# Reshaping an antibody Fv against a MoaD family protein

The antibody covered a patch of a MoaD family protein from Desulfurococcaceae where hydrophobic strand residues lay among loops bearing serines, prolines, an arginine and glutamates. All effects on binding described here, like the structures, came from a predictive model and were not measured in a laboratory.

Target: MVKVRVKYFLWLADKAGCSLEEILLDNSTLFGLMEHIKASRPKLSKIIESILQGSSEIIVLVNNSSPRTLNLELKDGDEVVLMPPVSGG

Starting design: VH: QVQLVQSGAEVKKPGASVKVSCKASGYRFAVRPMHWVRQAPGQGLEWMGYILPRIDLIKYNEKFRGKATMTSDTSASTAYMELSSLRSDDTAVYYCARTNGVTVIFDYWGQGTTVTVSS VL: DIVMTQSPSTLSASVGDRVTITCKASQDIRIALAWYQQKPGKAPKLLISDATNLQSGVPSRFSGSGSGTEFTLTISSLQPDDFATYFCQQVDQEPETFGQGTKLEIK

Numbering is sequential along each chain, not by an antibody scheme. Antibody residues are labelled heavy-chain or light-chain, and unlabelled residues belong to the target.

At the start, CDR-H1 and CDR-H2 covered Glu57, Ile59, Met83 and Pro85, with CDR-H2 also reaching Asn64 through Ser66. CDR-H3 lay against Val60 and the loop from Arg68 to Leu70, while the light chain formed salt bridges with Arg68 and Glu73. Each variant was built on, and compared with, the best design so far, called the baseline.

## 1. Heavy-chain Y50F + L57F

In CDR-H2, heavy-chain Tyr50 rested on Ser66 and hydrogen-bonded to its backbone, while heavy-chain Leu57 touched Asn64. Predicted affinity decreased sharply. No reliable binding pose emerged. Losing the tyrosine hydroxyl, adding a bulky ring beside this polar loop, or both may have been responsible.

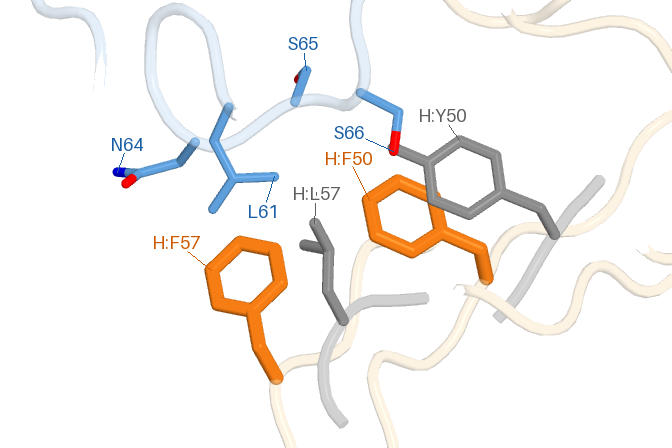
Heavy-chain Y50F and L57F near target Leu61, Asn64 and Ser66, with old side chains gray, new ones orange and target residues blue. In every panel, a dashed line is a polar contact in that particular model; the description keeps to bonds found in a majority of the models.

## 2. Heavy-chain V102F + light-chain I31L

Heavy-chain Val102 in CDR-H3 sat against Val60 and Leu70, and light-chain Ile31 in CDR-L1 met Asn71. The variant ranked lower. The phenylalanine additionally reached Leu30, Ile51 and Pro67, but the leucine lost hold of Asn71. Wider hydrophobic contact apparently either fitted poorly or failed to offset that loss.

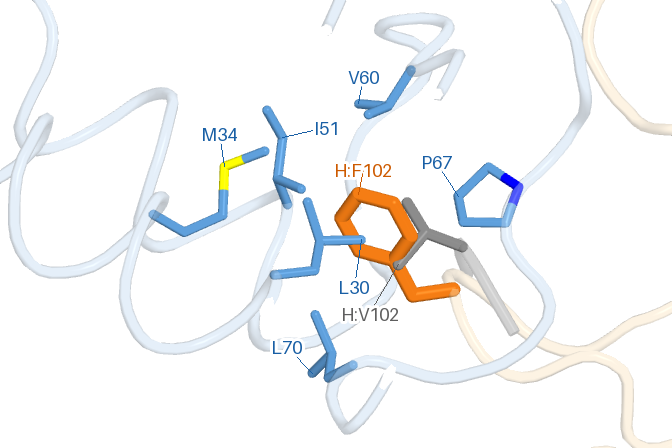
Heavy-chain V102F among target Leu30, Ile51, Val60, Pro67 and Leu70.

## 3. Heavy-chain R32H + G101T

Heavy-chain Arg32 in CDR-H1 hydrogen-bonded to the backbones of Gly54 and Ser56, while heavy-chain Gly101 only grazed Gly54. Predicted affinity was essentially unchanged, and the baseline stayed. The histidine made no lasting contact, but the threonine bonded to the Ile58 backbone and heavy-chain Asn100 settled against Gly54. Gains and losses plausibly cancelled.

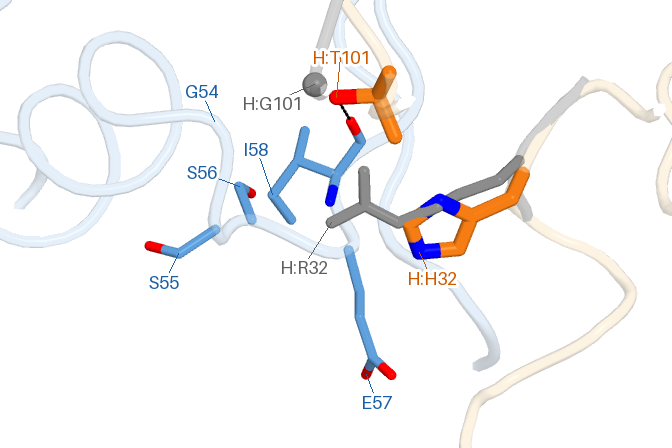
Heavy-chain R32H and G101T beside target Gly54 through Ile58.

## 4. Heavy-chain V102E + T103V

Heavy-chain Val102 contacted Val60 and Leu70, and neighboring heavy-chain Thr103 leaned on Thr69. This pair scored far below the baseline, and the complex could not be modelled with confidence. Burying a carboxylate among hydrophobic residues was a likely cost, though removing the threonine hydroxyl may also have mattered.

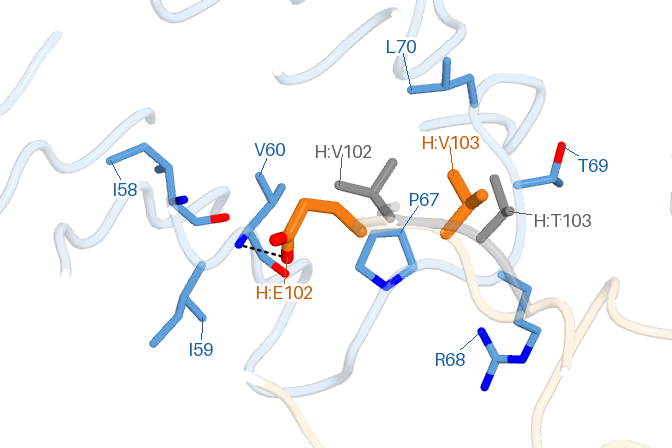
Heavy-chain V102E and T103V near target Val60, Thr69 and Leu70.

## 5. Heavy-chain I55F + V104L

Heavy-chain Ile55 touched Met83, while heavy-chain Val104 lay against Arg68 and shared a backbone hydrogen bond with it. The variant ranked much lower. Its placement on the target was uncertain. Both changes preserved hydrophobic character, so size or shape seemed the likelier problem.

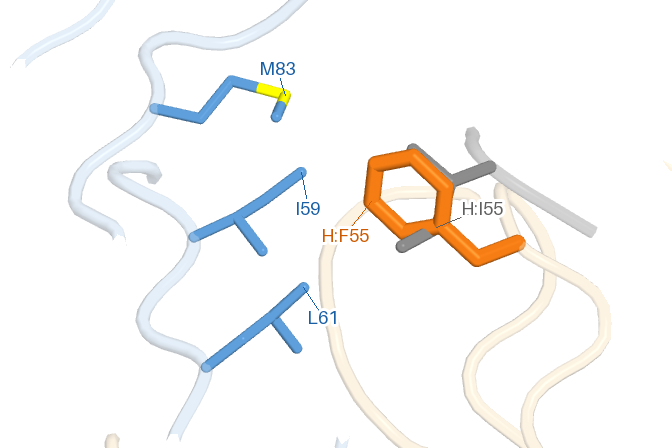
Heavy-chain I55F beside target Ile59, Leu61 and Met83.

## 6. Heavy-chain V102L + V104P

These changes replaced heavy-chain Val102, which faced Val60 and Leu70, and heavy-chain Val104, the backbone partner of Arg68. A large decrease in predicted affinity followed, with no dependable pose. Proline lacks an amide hydrogen and restricts the backbone, so it could have disrupted the pairing, although the leucine's effect was not separated.

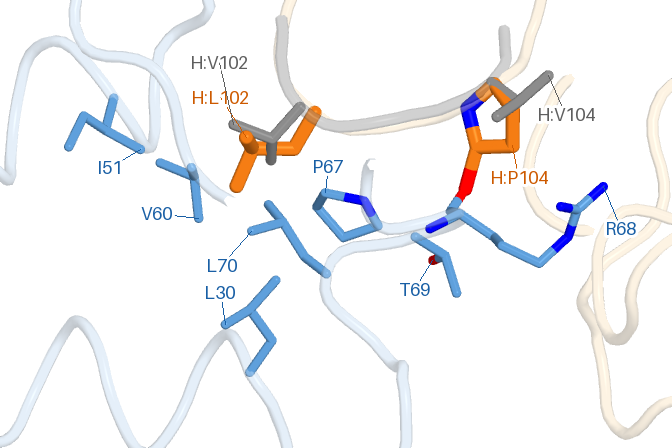
Heavy-chain V102L and V104P near target Val60, Arg68 and Leu70.

## 7. Heavy-chain R54D + V102F

Heavy-chain Arg54 stretched across Ile59, Met83 and Pro85 and hydrogen-bonded to the Pro84 and Pro85 backbones; heavy-chain Val102 met Val60 and Leu70. The result ranked far lower. The aspartate left Met83 and bonded to Val86 and Ser87, the phenylalanine added Ile51 and Pro67, and heavy-chain Val31 lost Ile59. New polar bonds may have been poor compensation for reduced cover of the hydrophobic strands.

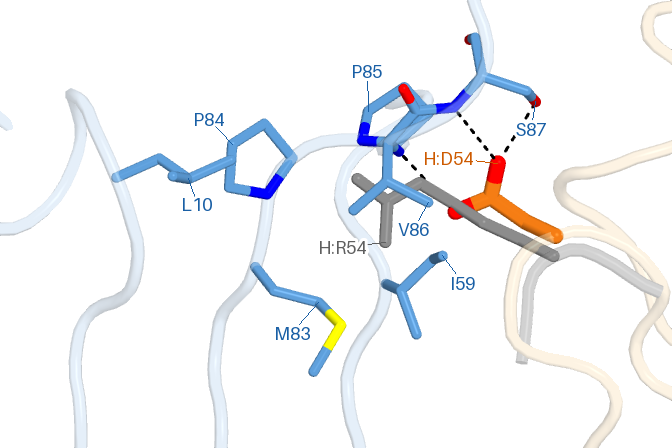
Heavy-chain R54D near target Ile59 and Met83 through Ser87.

## 8. Heavy-chain R28H + light-chain A32L

Heavy-chain Arg28 lay against Glu57 and Pro85, forming a salt bridge with the glutamate. Light-chain Ala32 in CDR-L1 scarcely reached Thr69. Predicted affinity increased, and this variant became the baseline.

The histidine kept both neighbors and hydrogen-bonded to Glu57. The leucine covered Thr69 and Asn71, taking over the latter from light-chain Ile31, and heavy-chain Val102 gained a backbone bond with Thr69. Filling space beside this loop probably helped, but neither change was tested alone.

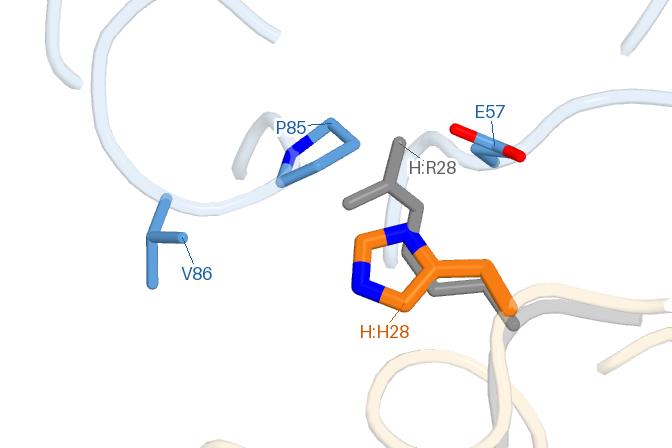
Heavy-chain R28H beside target Glu57, Pro85 and Val86.

## 9. Heavy-chain L52T + light-chain L32S

Heavy-chain Leu52 lightly brushed Ile59 and Leu61, while light-chain Leu32 covered Thr69 and Asn71. The variant scored far below the new baseline and yielded no trustworthy pose. Smaller, polar side chains presumably removed useful nonpolar surface at one or both sites.

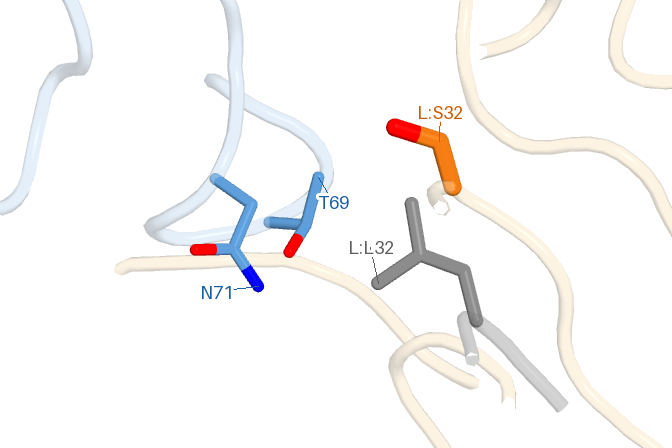
Light-chain L32S beside target Thr69 and Asn71.

## 10. Heavy-chain H28R + T99L

Heavy-chain His28 touched Pro85 and hydrogen-bonded to Glu57; heavy-chain Thr99 in CDR-H3 had no consistent target partner. Predicted affinity decreased. The arginine restored the Glu57 salt bridge, while the leucine found no stable contact. Despite gains elsewhere, heavy-chain Asn100 lost Gly54, heavy-chain Val102 lost Val60, and light-chain Arg30 lost its bond to Asn71, suggesting an unfavorable shift of the loops.

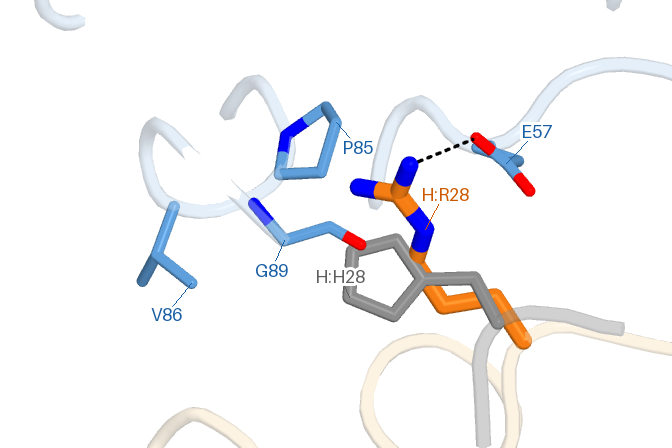
Heavy-chain H28R near target Glu57, Pro85 and Val86.

## 11. Heavy-chain H28R + light-chain D92R

Heavy-chain His28 contacted Glu57 and Pro85, and light-chain Asp92 in CDR-L3 just skimmed Arg68. The variant ranked about level with the baseline and was not kept. The heavy-chain arginine paired with Glu57 and the light-chain arginine with Glu73, but heavy-chain Val104 let go of Arg68. That loss may have offset the salt bridges.

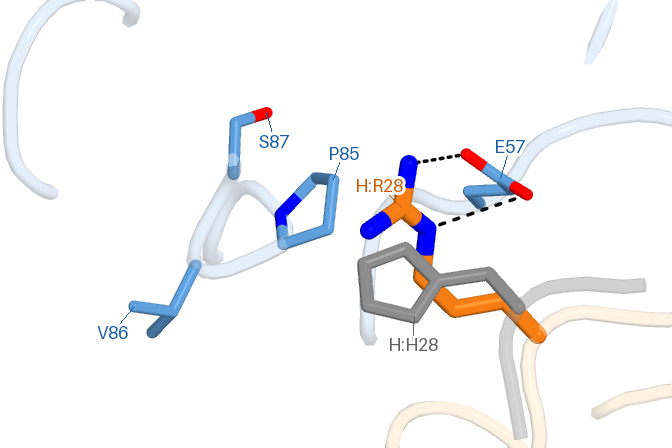
Heavy-chain H28R with target Glu57 and Pro85 through Ser87.

## 12. Heavy-chain T99L + N100H

Heavy-chain Thr99 made no sustained target contact, and heavy-chain Asn100 rested on Gly54. Predicted affinity decreased greatly. The leucine reached Arg68, but the histidine was left without a partner, and light-chain Arg30 lost its bond to the Asn71 backbone. On this baseline, CDR-H3 seemed unable to place both larger residues productively.

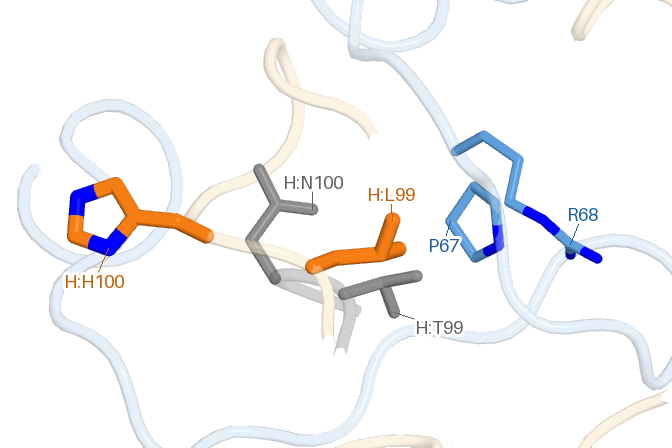
Heavy-chain T99L and N100H near target Pro67 and Arg68, with the old binder overlaid on the new pose.

## 13. Heavy-chain H28R + I105K

Heavy-chain His28 sat against Glu57 and Pro85, whereas heavy-chain Ile105 in CDR-H3 had no regular contact with the target. The pair scored above the baseline and replaced it.

The Glu57 salt bridge returned, the lysine made no persistent contact, and heavy-chain Val102 lost Leu70. These contacts did not readily explain the gain. Heavy-chain H28R had brought no improvement with other partners, which hinted at an indirect contribution from the lysine.

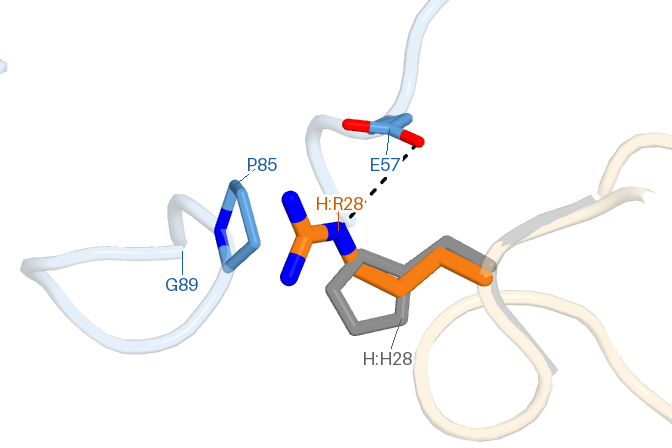
Heavy-chain H28R beside target Glu57, Pro85 and Gly89.

## 14. Heavy-chain R32H + G101T

In the current baseline, heavy-chain Arg32 bonded to the Gly54 backbone, and the backbone of heavy-chain Gly101 bonded to Ser66. The variant ranked lower. As in variant 3, the histidine disengaged and the threonine bonded to Ile58, here also touching Glu57. The exchange now sacrificed the Ser66 bond and the contact of heavy-chain Ile55 with Leu61, which may have tipped the balance.

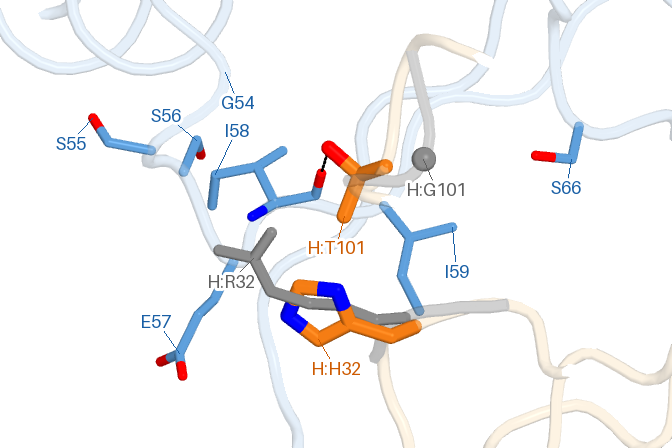
Heavy-chain R32H and G101T near target Gly54, Glu57, Ile58 and Ser66.

## 15. Heavy-chain Y50L + V104I

Heavy-chain Tyr50 hydrogen-bonded to the Ser66 backbone, and heavy-chain Val104 paired with the Arg68 backbone. Predicted affinity decreased steeply, leaving no credible pose to inspect. As in variant 1, the tyrosine hydroxyl was gone, a possible common cause, though a second change accompanied its loss each time.

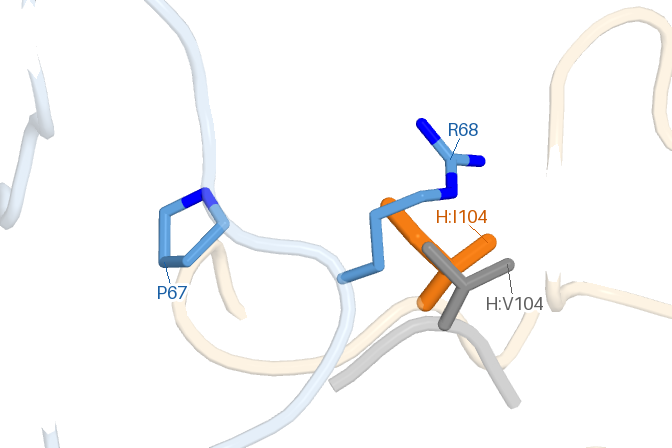
Heavy-chain V104I beside target Pro67 and Arg68.

## 16. Heavy-chain R28K + G101Q

Heavy-chain Arg28 engaged Glu57 and Pro85, while heavy-chain Gly101 made its backbone bond to Ser66. This design scored far below the baseline. The lysine preserved the salt bridge but lost Pro85, and the glutamine bonded to the Ser56 backbone instead of Ser66. Arginine's broad guanidinium group, glycine's flexibility, or both may have been missed.

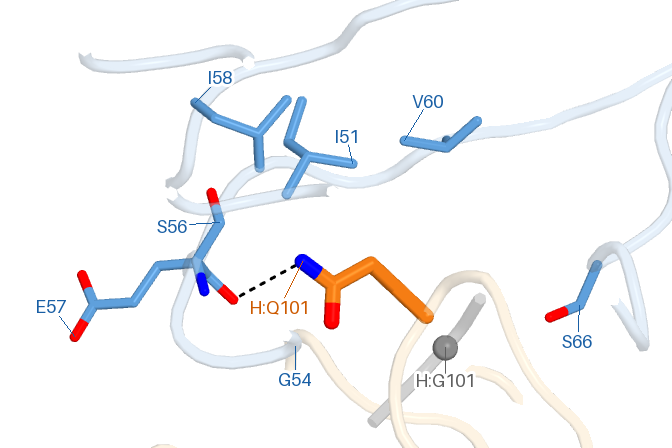
Heavy-chain G101Q near target Ser56, Ile58 and Ser66.

## 17. Heavy-chain V31E + V104W

Heavy-chain Val31 nestled among Glu57, Ile59 and Pro85, and heavy-chain Val104 lay along Arg68. The changes decreased predicted affinity. The tryptophan kept the Arg68 interactions and added a bond to the Pro67 backbone, but the glutamate retained only Pro85. A negative charge probably suited neither acidic Glu57 nor hydrophobic Ile59, although CDR-H3 also lost contacts with Gly54 and Ser66.

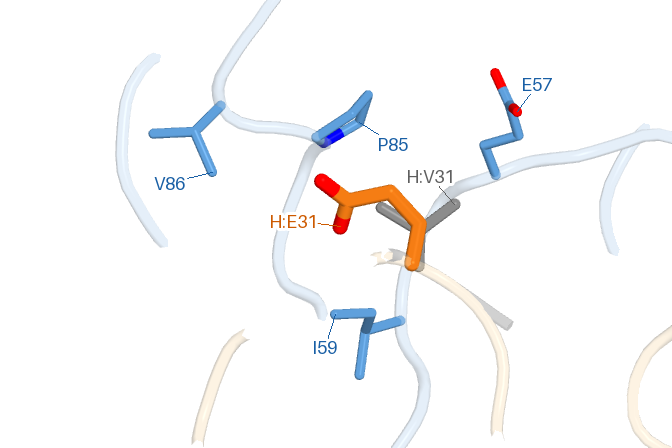
Heavy-chain V31E among target Glu57, Ile59 and Pro85.

## 18. Heavy-chain T99L + N100H

Heavy-chain Thr99 still lacked a steady partner, and heavy-chain Asn100 touched Gly54. The variant ranked higher and became the baseline.

The leucine again met Arg68, and this time the histidine hydrogen-bonded to that residue through both backbone and side chain. The design differed from variant 12 only by heavy-chain Arg28 and heavy-chain Lys105. The lysine, lying in the same loop, may have allowed a CDR-H3 conformation that accommodated the pair.

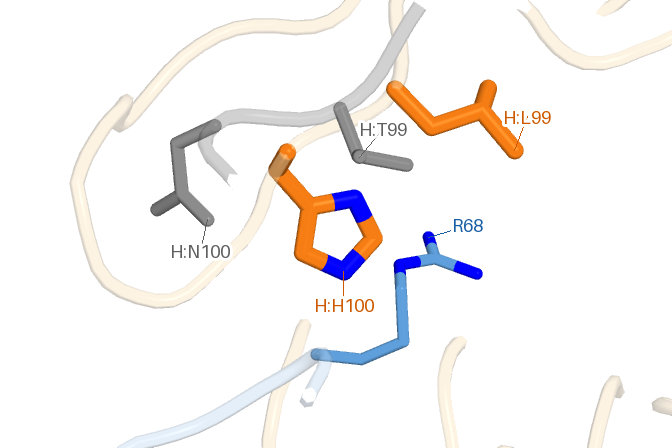
Heavy-chain T99L and N100H beside target Arg68, with the old binder overlaid on the new pose.

## The resulting design

Variant 18 was the overall best, carrying heavy-chain T99L + N100H + I105K and light-chain A32L. It ranked far higher than the start, with a confidently predicted interface.

Final design: VH: QVQLVQSGAEVKKPGASVKVSCKASGYRFAVRPMHWVRQAPGQGLEWMGYILPRIDLIKYNEKFRGKATMTSDTSASTAYMELSSLRSDDTAVYYCARLHGVTVKFDYWGQGTTVTVSS VL: DIVMTQSPSTLSASVGDRVTITCKASQDIRILLAWYQQKPGKAPKLLISDATNLQSGVPSRFSGSGSGTEFTLTISSLQPDDFATYFCQQVDQEPETFGQGTKLEIK

CDR-H3 appeared to have rearranged. Heavy-chain Val104 no longer held Arg68, heavy-chain Thr103 had moved to Ile51 and Ser56, and heavy-chain Lys105 touched Gly54 and bonded to the Gln53 backbone.

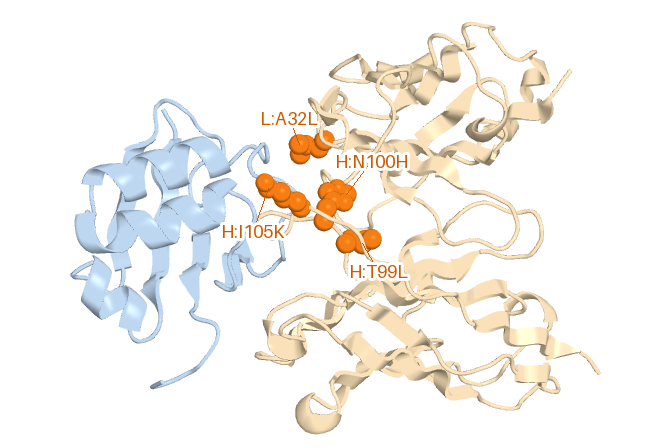
The whole final complex, with the target pale blue, the binder pale orange and side chains that differ from the start as orange spheres.

## What this target wants from a binder

The predictions favored surrounding Arg68 with nonpolar contact from heavy-chain Leu99 and light-chain Val91, hydrogen bonds from heavy-chain His100, and a negative charge from light-chain Glu96. Nearby, they favored a compact hydrophobic residue at heavy-chain position 102 and light-chain Leu32 over Thr69 and Asn71.

Around Ile59, Met83 and Pro85, the preferred design kept hydrophobic heavy-chain Val31 and heavy-chain Ile55, plus the long, hydrogen-bonding heavy-chain Arg54. Heavy-chain Tyr50 supplied a donor for the Ser66 backbone, while heavy-chain Arg28 and light-chain Arg30 matched Glu57 and Glu73.

The predictions disfavored variants with acids at heavy-chain positions 31, 54 or 102, or with replacements for heavy-chain Tyr50, heavy-chain Val102 or heavy-chain Val104. No variant that enlarged heavy-chain Gly101 ranked higher. Because changes came in pairs, these preferences remained inferences, and they depended on context: the same CDR-H3 pair ranked far lower on one baseline and higher on another.